# Shaping a minibinder against 5-hydroxyisourate hydrolase

The binder covers a surface of 5-hydroxyisourate hydrolase built from strands and neighbouring loops. Leucines form a nonpolar patch there, accompanied by an aspartate, an arginine and a tyrosine-bearing C-terminal tail. All structures and effects described here are computed predictions, with no laboratory measurement behind them.

Target sequence: MAEVGKGTLTTHVLNTATGLPAAGLAVRLAQLQEPGPQWTELAQRHTDADGRCQSLLAPEQAKAGTYKLHFETAEYWQGLGHTSFYPFVEVIFIITDPTQKLHVPLLISPYSYTTYRGS

Starting binder, 94 residues: SFYFQFSRGVFMKVEMLRKEPGRYVFRAIRIDKNGNVLSKIVRVEVRQKGGTLHFSFFLDGKVKRVPVVASNLTDRELAALVAMIADEFLDELQ

Modelled complex:
């Protein structure tokens, strides 16, 4: 039996300039069509007060493939009175086992970003 | 020391204890909503391979190897990364 929440894709966004969660950041998820190069949008979310998106990918939508997360980081920074060097941040990644939990965090400042496969 | 808030009432303090080229030691201290304090020593090794930074995080006798995409990596950004990794590790103990 597949565990509820185990096929869930999540993110956590931290504003490294303030040390606080990046709350209210718009995030979109898309999957690469095969054959490409088109993307099918699967989800649109905003990070919550803790800077998190709890479920970007429902278990029934999850399948192996290439995905991207699109973070509207310039819009976020503009709302805080800052100009961002990046117009947005995209993280492209591969899901090979859609039954496993996947966490893709993002750390941002107006001039840099860091991402990795979390746990 | 670097300070990060991960949730309402949950904080992470990160102290850089040692810095050498590609090798760091941090103390990561998490304070939860109930005031419980958990402290871990995190040793970090960084190697560049093919334009990608490869991090090895050593924590509680375990190693987590993470390829990281970073546009810039200051001490504060490294501390933030350490904070995120340590928090995820502590959550895995639940």
């Amino acid at each position: 039996m597949a565990e509820v929440g185990k096929g869930t894709l999540t993110t956590h966004v931290l504003n490294t300039a303030t040390g606080l969660p990046a709350a209210g950041l718009a995030v979109r998820l898309a999957q690469l069509q095969e054959p490409g190069p088109q993307w099918t949008e699967l989800a649109q979310r905003h990070t919550d007060a803790d800077g998190r998106c709890q479920s970007l990918l429902a278990p029934e939508q999850a399948k192996a493939g290439t995905y991207k997360l699109h973070f509207e980081t310039a819009e976020y920074w503009q709302g805080l009175g800052h100009t961002s060097f990046y117009p947005f941040v995209e993280v492209i990644f591969i899901i090979t086992d859609p039954t496993q939990k996947l966490h893709v965090p993002l750390l941002i400042s107006p001039y840099s970003y860091t991402t990795y496969r979390g746990s | 020391s670097f300070y990060f808030q991960f949730s309402r009432g949950v904080f992470m303090k990160v102290e850089m204890l040692r810095k050498e080229p590609g090798r760091y030691v941090f103390r990561a201290i998490r304070i939860d909503k109930n005031g419980n304090v958990l402290s871990k020593i995190v040793r970090v090794e960084v190697r560049q391979k093919g334009g990608t930074l490869h991090f090895s995080f050593f924590l509680d006798g375990k190693v987590k190897r993470v390829p990281v995409v970073a546009s810039n990596l200051t001490d504060r950004e490294l501390a933030a990364l350490v904070a995120m990794i340590a928090d995820e590790f502590l959550d895995e103990l639940q």

The binder meets this surface mainly through strand 1, strand 6 and helix 1. Each step mutates the best design so far, called the reference. Target residues are labelled as such, and all others belong to the binder.

## Step 1: A80->L

In the presence of A80->L, predicted binding is diminished. A80, in helix 1, rests against target T16. Leucine keeps that contact and reaches target L14 and L107, but F4 loses its hold on target L14. The larger side chain may crowd an already occupied patch. Alanine stays.

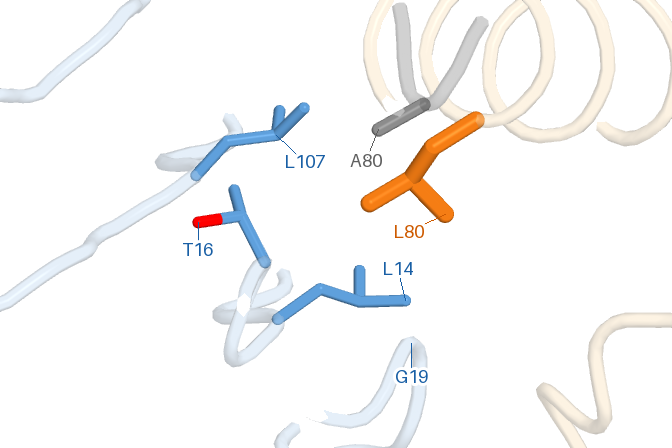
A80->L beside target L14, T16, G19 and L107, with the old side chain gray, the new one orange and target residues blue. Each close-up shows one of several predicted models, with close polar atoms joined by dashes; the description keeps to bonds found in a majority of the models.

## Step 2: I85->R

In the modelled complex, the I85->R variant is predicted to bind less favorably than the reference. Either side chain at this helix position lies against target Y116, but with arginine, E88 no longer packs against target G118. A long, charged residue probably suits the tyrosine ring less well than compact, nonpolar isoleucine, which is retained.

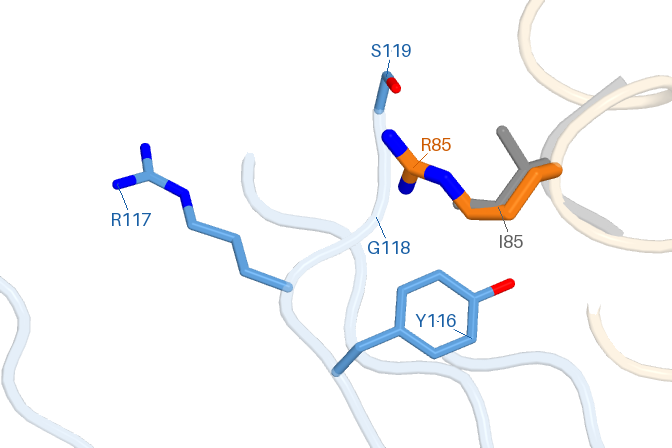
I85->R with target Y116, R117, G118 and S119.

## Step 3: F4->E

Following F4->E, computed binding is reduced. F4, in strand 1, covers target L14 and G19. Glutamate only grazes that glycine, and F6 also loses contact with the leucine. R76 gains a hydrogen bond to the backbone of target A17, but this apparently cannot replace the nonpolar packing. The mutation is dropped.

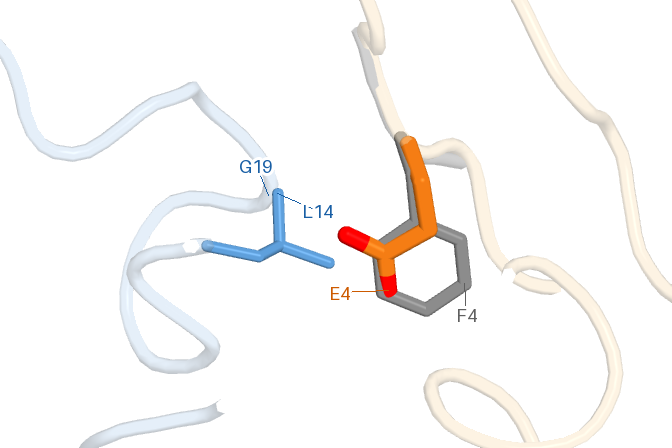
F4->E with target L14 and G19.

## Step 4: S7->R

The S7->R variant is expected to bind about as well as the reference. At this strand 1 position, both residues contact target D50. Arginine also brings its positive charge near target R52, so attraction and repulsion may cancel. The starting design remains the reference.

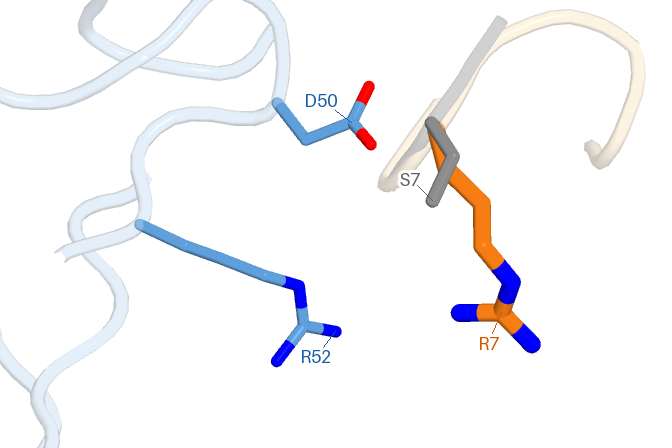
S7->R with target D50 and R52.

## Step 5: S7->T + K64->R + E77->V

With S7->T + K64->R + E77->V, predicted binding is enhanced. T7 touches target D50 as serine did. In strand 6, R64 keeps lysine's hydrogen bond to target S119 and adds one to the backbone of target R117, consistent with arginine's broader array of donors. In the helix, V77 trades a hydrogen bond to target S112 for packing against target T114. This step alone cannot apportion the credit, and all three mutations enter the reference.

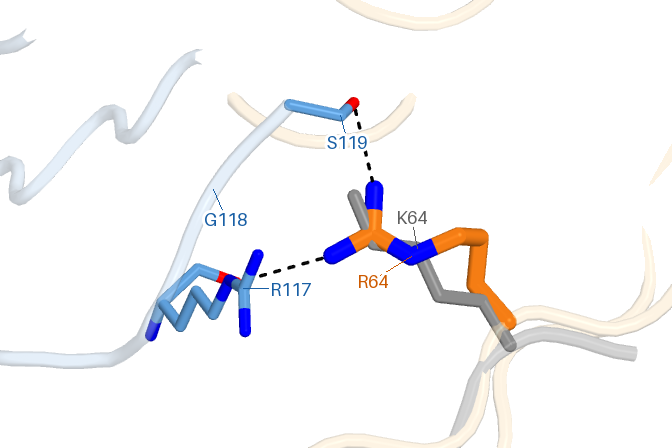
K64->R with target R117, G118 and S119.

## Step 6: F6->L + E88->V

In simulations, the F6->L + E88->V variant is predicted to bind less favorably than the reference. L6 preserves strand 1's packing against target H12 and L14. In the helix, valine cannot make glutamate's hydrogen bonds to target Y116 and the target S119 backbone, and R64 loses its own bond to that serine. The loss of these bonds to the tail is a plausible cause, though neither mutation is tested alone. Both are discarded.

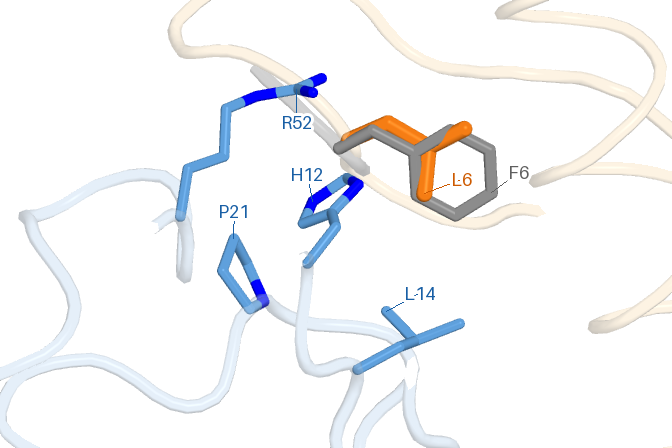
F6->L with target H12, L14, P21 and R52.

## Step 7: R8->A + L81->F

Following R8->A + L81->F, modelled binding falls sharply. Loop residue 8 loses its backbone hydrogen bond to target D50. In the helix, L81 fits against target L107, T114 and Y116. With phenylalanine, both it and V77 lose contact with that threonine. Either the loosened loop or the bulkier ring could be responsible, and the reference stands.

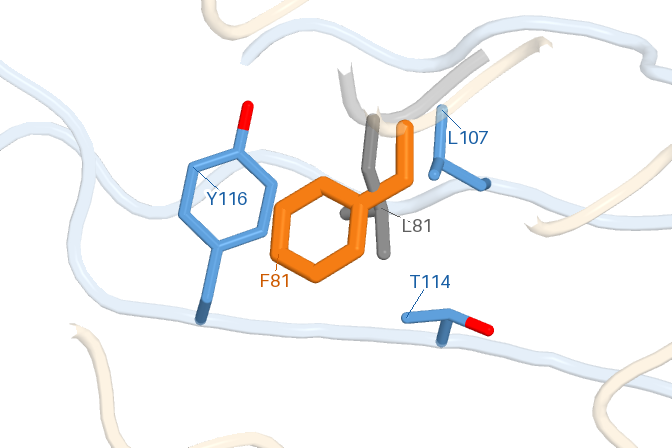
L81->F with target L107, T114 and Y116.

## Step 8: V68->I + A70->P

The V68->I + A70->P variant is predicted to bind far less avidly than the reference. I68, in strand 6, gains packing against target Y116, and P70, in the following loop, still meets target T114. However, V69 loses its backbone hydrogen bond to target T115, and helix contacts with target T16 and T114 disappear. Proline's constrained backbone or isoleucine's extra bulk may shift this segment. Neither is kept.

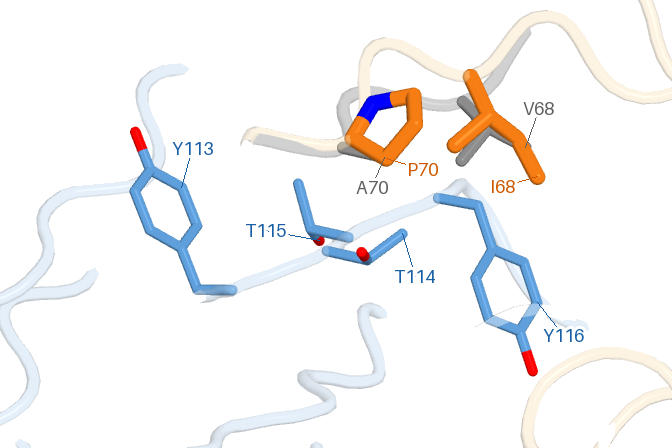
V68->I + A70->P with target Y113, T114, T115 and Y116.

## Step 9: T7->S + V77->E

In the presence of T7->S + V77->E, computed binding is enhanced. S7 still contacts target D50, E77 recovers its hydrogen bond to target S112, and V66 and E88 pack against target Y116. This new reference differs from the start only by K64->R. The arginine is therefore favorable on its own, while its two companions in step 5, taken together, held it back.

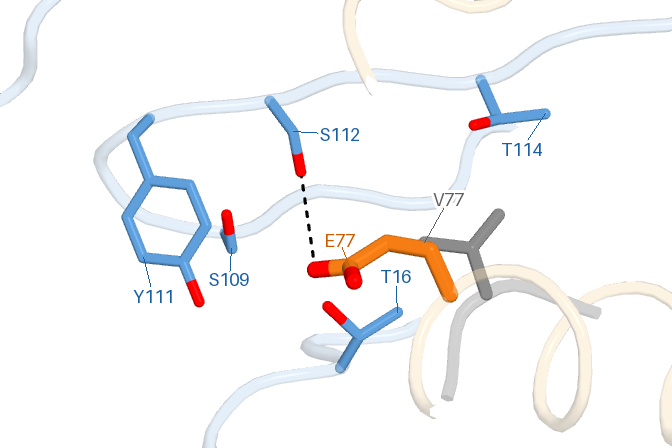
V77->E with target T16, S109, Y111, S112 and T114.

## Step 10: S71->Y + A80->G

In the modelled complex, the S71->Y + A80->G variant is expected to bind much less favorably than the reference. Loop residue S71 hydrogen-bonds to target Y86 and the backbone of target Y113, whereas tyrosine finds no lasting contact, perhaps because it cannot fit the same space. Glycine gives up alanine's packing against target T16 and L107 and generally makes helices less stable. Both mutations may contribute, and both are dropped.

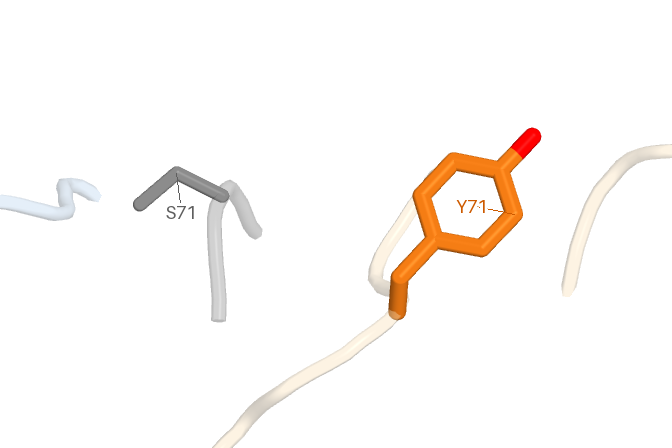
S71->Y with the old binder laid onto the new pose, where no target residue is near enough to draw.

## Step 11: R64->H + V66->L + S71->Y

Following R64->H + V66->L + S71->Y, predicted binding is greatly reduced. The shorter histidine loses arginine's hydrogen bonds to the tail, while L66 maintains strand 6's contact with target Y116. Y71 merely brushes target Y113. Tyrosine again removes the serine's bonds, which casts suspicion on it without isolating its effect. The reference is unchanged.

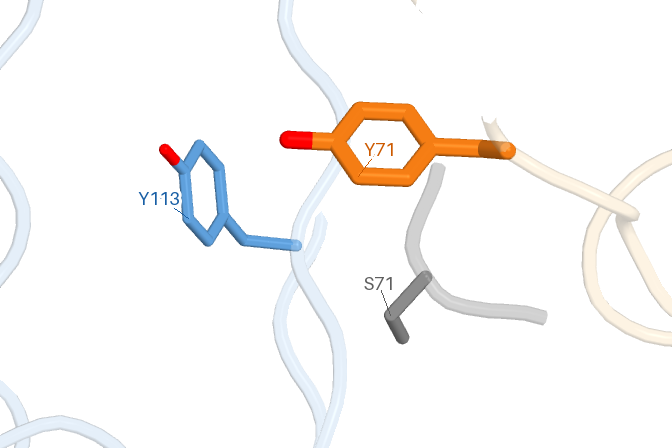
S71->Y near target Y113, with the old binder laid onto the new pose.

## Step 12: N72->D + E77->K + L81->K

The N72->D + E77->K + L81->K variant is expected to bind far less avidly than the reference. Beforehand, loop residue N72 only skims the target, E77 bonds to target S112, and L81 lies against target L107 and Y116. The variant cannot be placed reliably, so its contacts offer no explanation. Burying lysine's charge at position 81 is one possible cost. None of these mutations is retained.

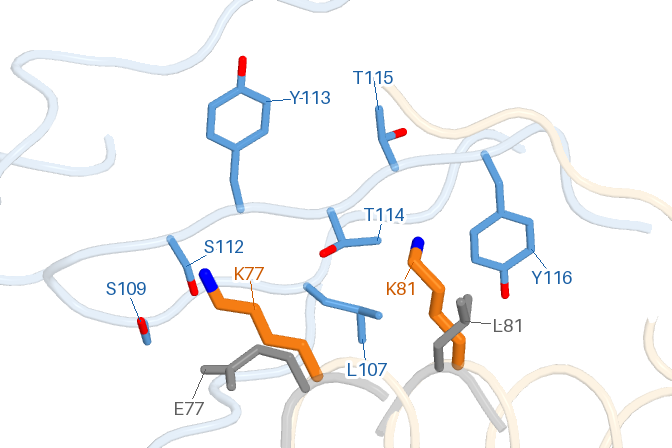
E77->K + L81->K laid onto the earlier design's pose, near target L107, S112, T114 and Y116.

## Step 13: R64->A

With R64->A, modelled binding is greatly diminished. Alanine cannot supply arginine's hydrogen bonds to target R117 and S119 and makes no stable contact. Farther along, V69 and A70 lose their contacts with target T115 and T114, respectively. This single mutation supports the inference that a long hydrogen-bond donor helps secure the tail. Arginine stays.

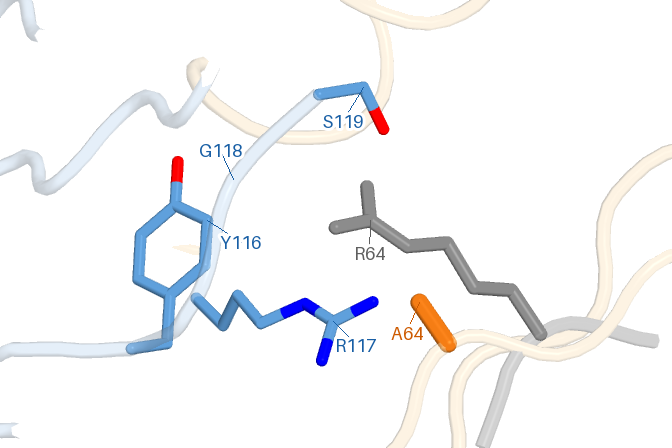
R64->A with target Y116, R117, G118 and S119.

## Step 14: F6->M

In simulations, the F6->M variant is predicted to bind more favorably than the reference. Methionine keeps the packing against target L14 and a backbone hydrogen bond to target H12, though it no longer packs against that histidine. Elsewhere, D87 gains a salt bridge to target R52, V68 meets target Y116, and L81 meets target T114. Meanwhile, R64, V69 and A70 lose contacts with target R117, T115 and T114, respectively. The flexible side chain may let the interface settle differently, but these mixed changes give no firm explanation. M6 joins the reference.

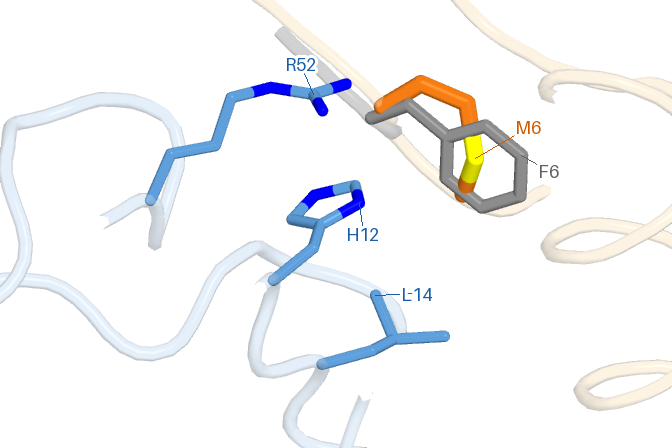
F6->M with target H12, L14 and R52.

## Step 15: F4->L + E77->L

Following F4->L + E77->L, predicted binding is essentially unaltered. L4 keeps contact with target G19 but loses target L14, and R64 regains its bond to target R117. E77 touches the target only lightly in this reference, as does its replacement, so little may be at stake there. The reference stays.

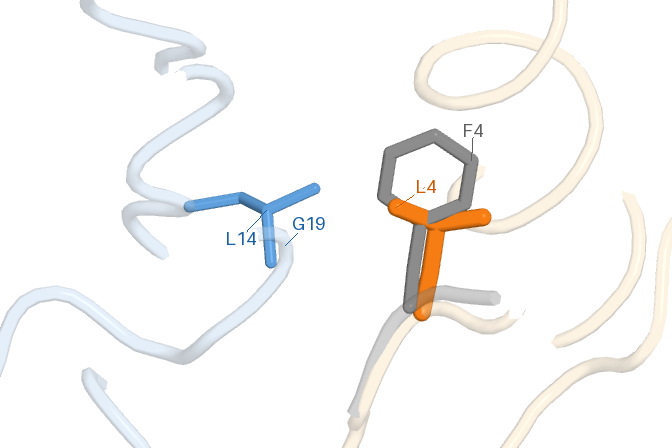
F4->L with target L14 and G19.

## Step 16: R8->N + E77->I + L81->F

The R8->N + E77->I + L81->F variant is expected to bind much less avidly than the reference. N8 preserves the backbone bond to target D50, F81 keeps leucine's partners, and I77 makes no persistent contact. Elsewhere, M6, S7 and V68 lose contacts with target L14, R52 and Y116, respectively. A ring at position 81 may displace the binder, which would also fit step 7, but neither step isolates it. The variant is set aside.

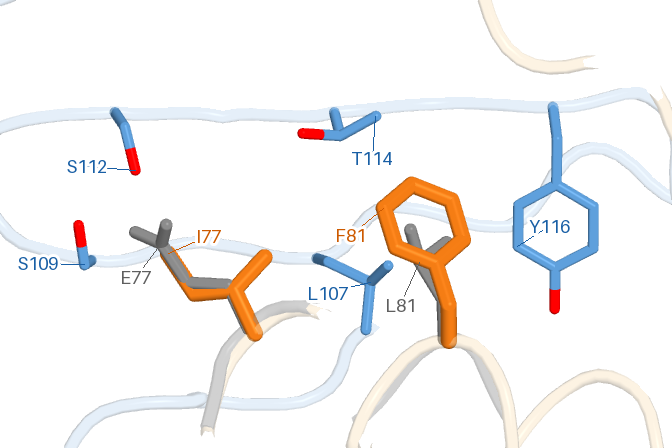
L81->F + E77->I with target L107, S109, S112, T114 and Y116.

## The resulting design

The best design is that of step 14, carrying F6->M + K64->R. Its predicted binding is far better than that of the starting binder, and its interface is modelled with confidence.

Final sequence: SFYFQMSRGVFMKVEMLRKEPGRYVFRAIRIDKNGNVLSKIVRVEVRQKGGTLHFSFFLDGKVRRVPVVASNLTDRELAALVAMIADEFLDELQ

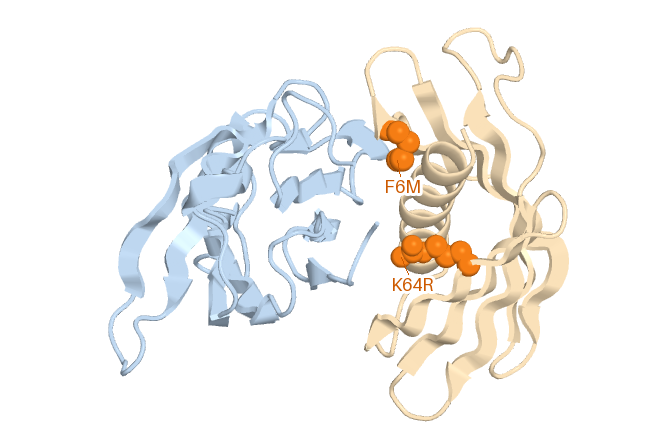
The final complex, with the target pale blue, the binder pale orange and the side chains of F6->M + K64->R as orange spheres.

## What this target wants from a binder

At the target's tail, the predictions favor hydrogen bonds around a well-packed tyrosine. Arginine at 64 reaches target S119, glutamate at 88 bonds to target Y116 and S119, and aliphatic V68, L81 and I85 surround the ring.

Over target L14 and L107, they favor nonpolar side chains of fitting size: phenylalanine at 4 (leucine may also serve), methionine at 6, and small alanine at 80, alongside the unvaried M84. At the polar edge, S7 and D87 engage target R52, while the backbone of R8 bonds to target D50.

The predictions argue against charge at 4 or 85, leucine at 80 and truncation at 64. Evidence from combined mutations also counsels against proline at 70, tyrosine at 71, glycine at 80, phenylalanine or lysine at 81, and valine at 88.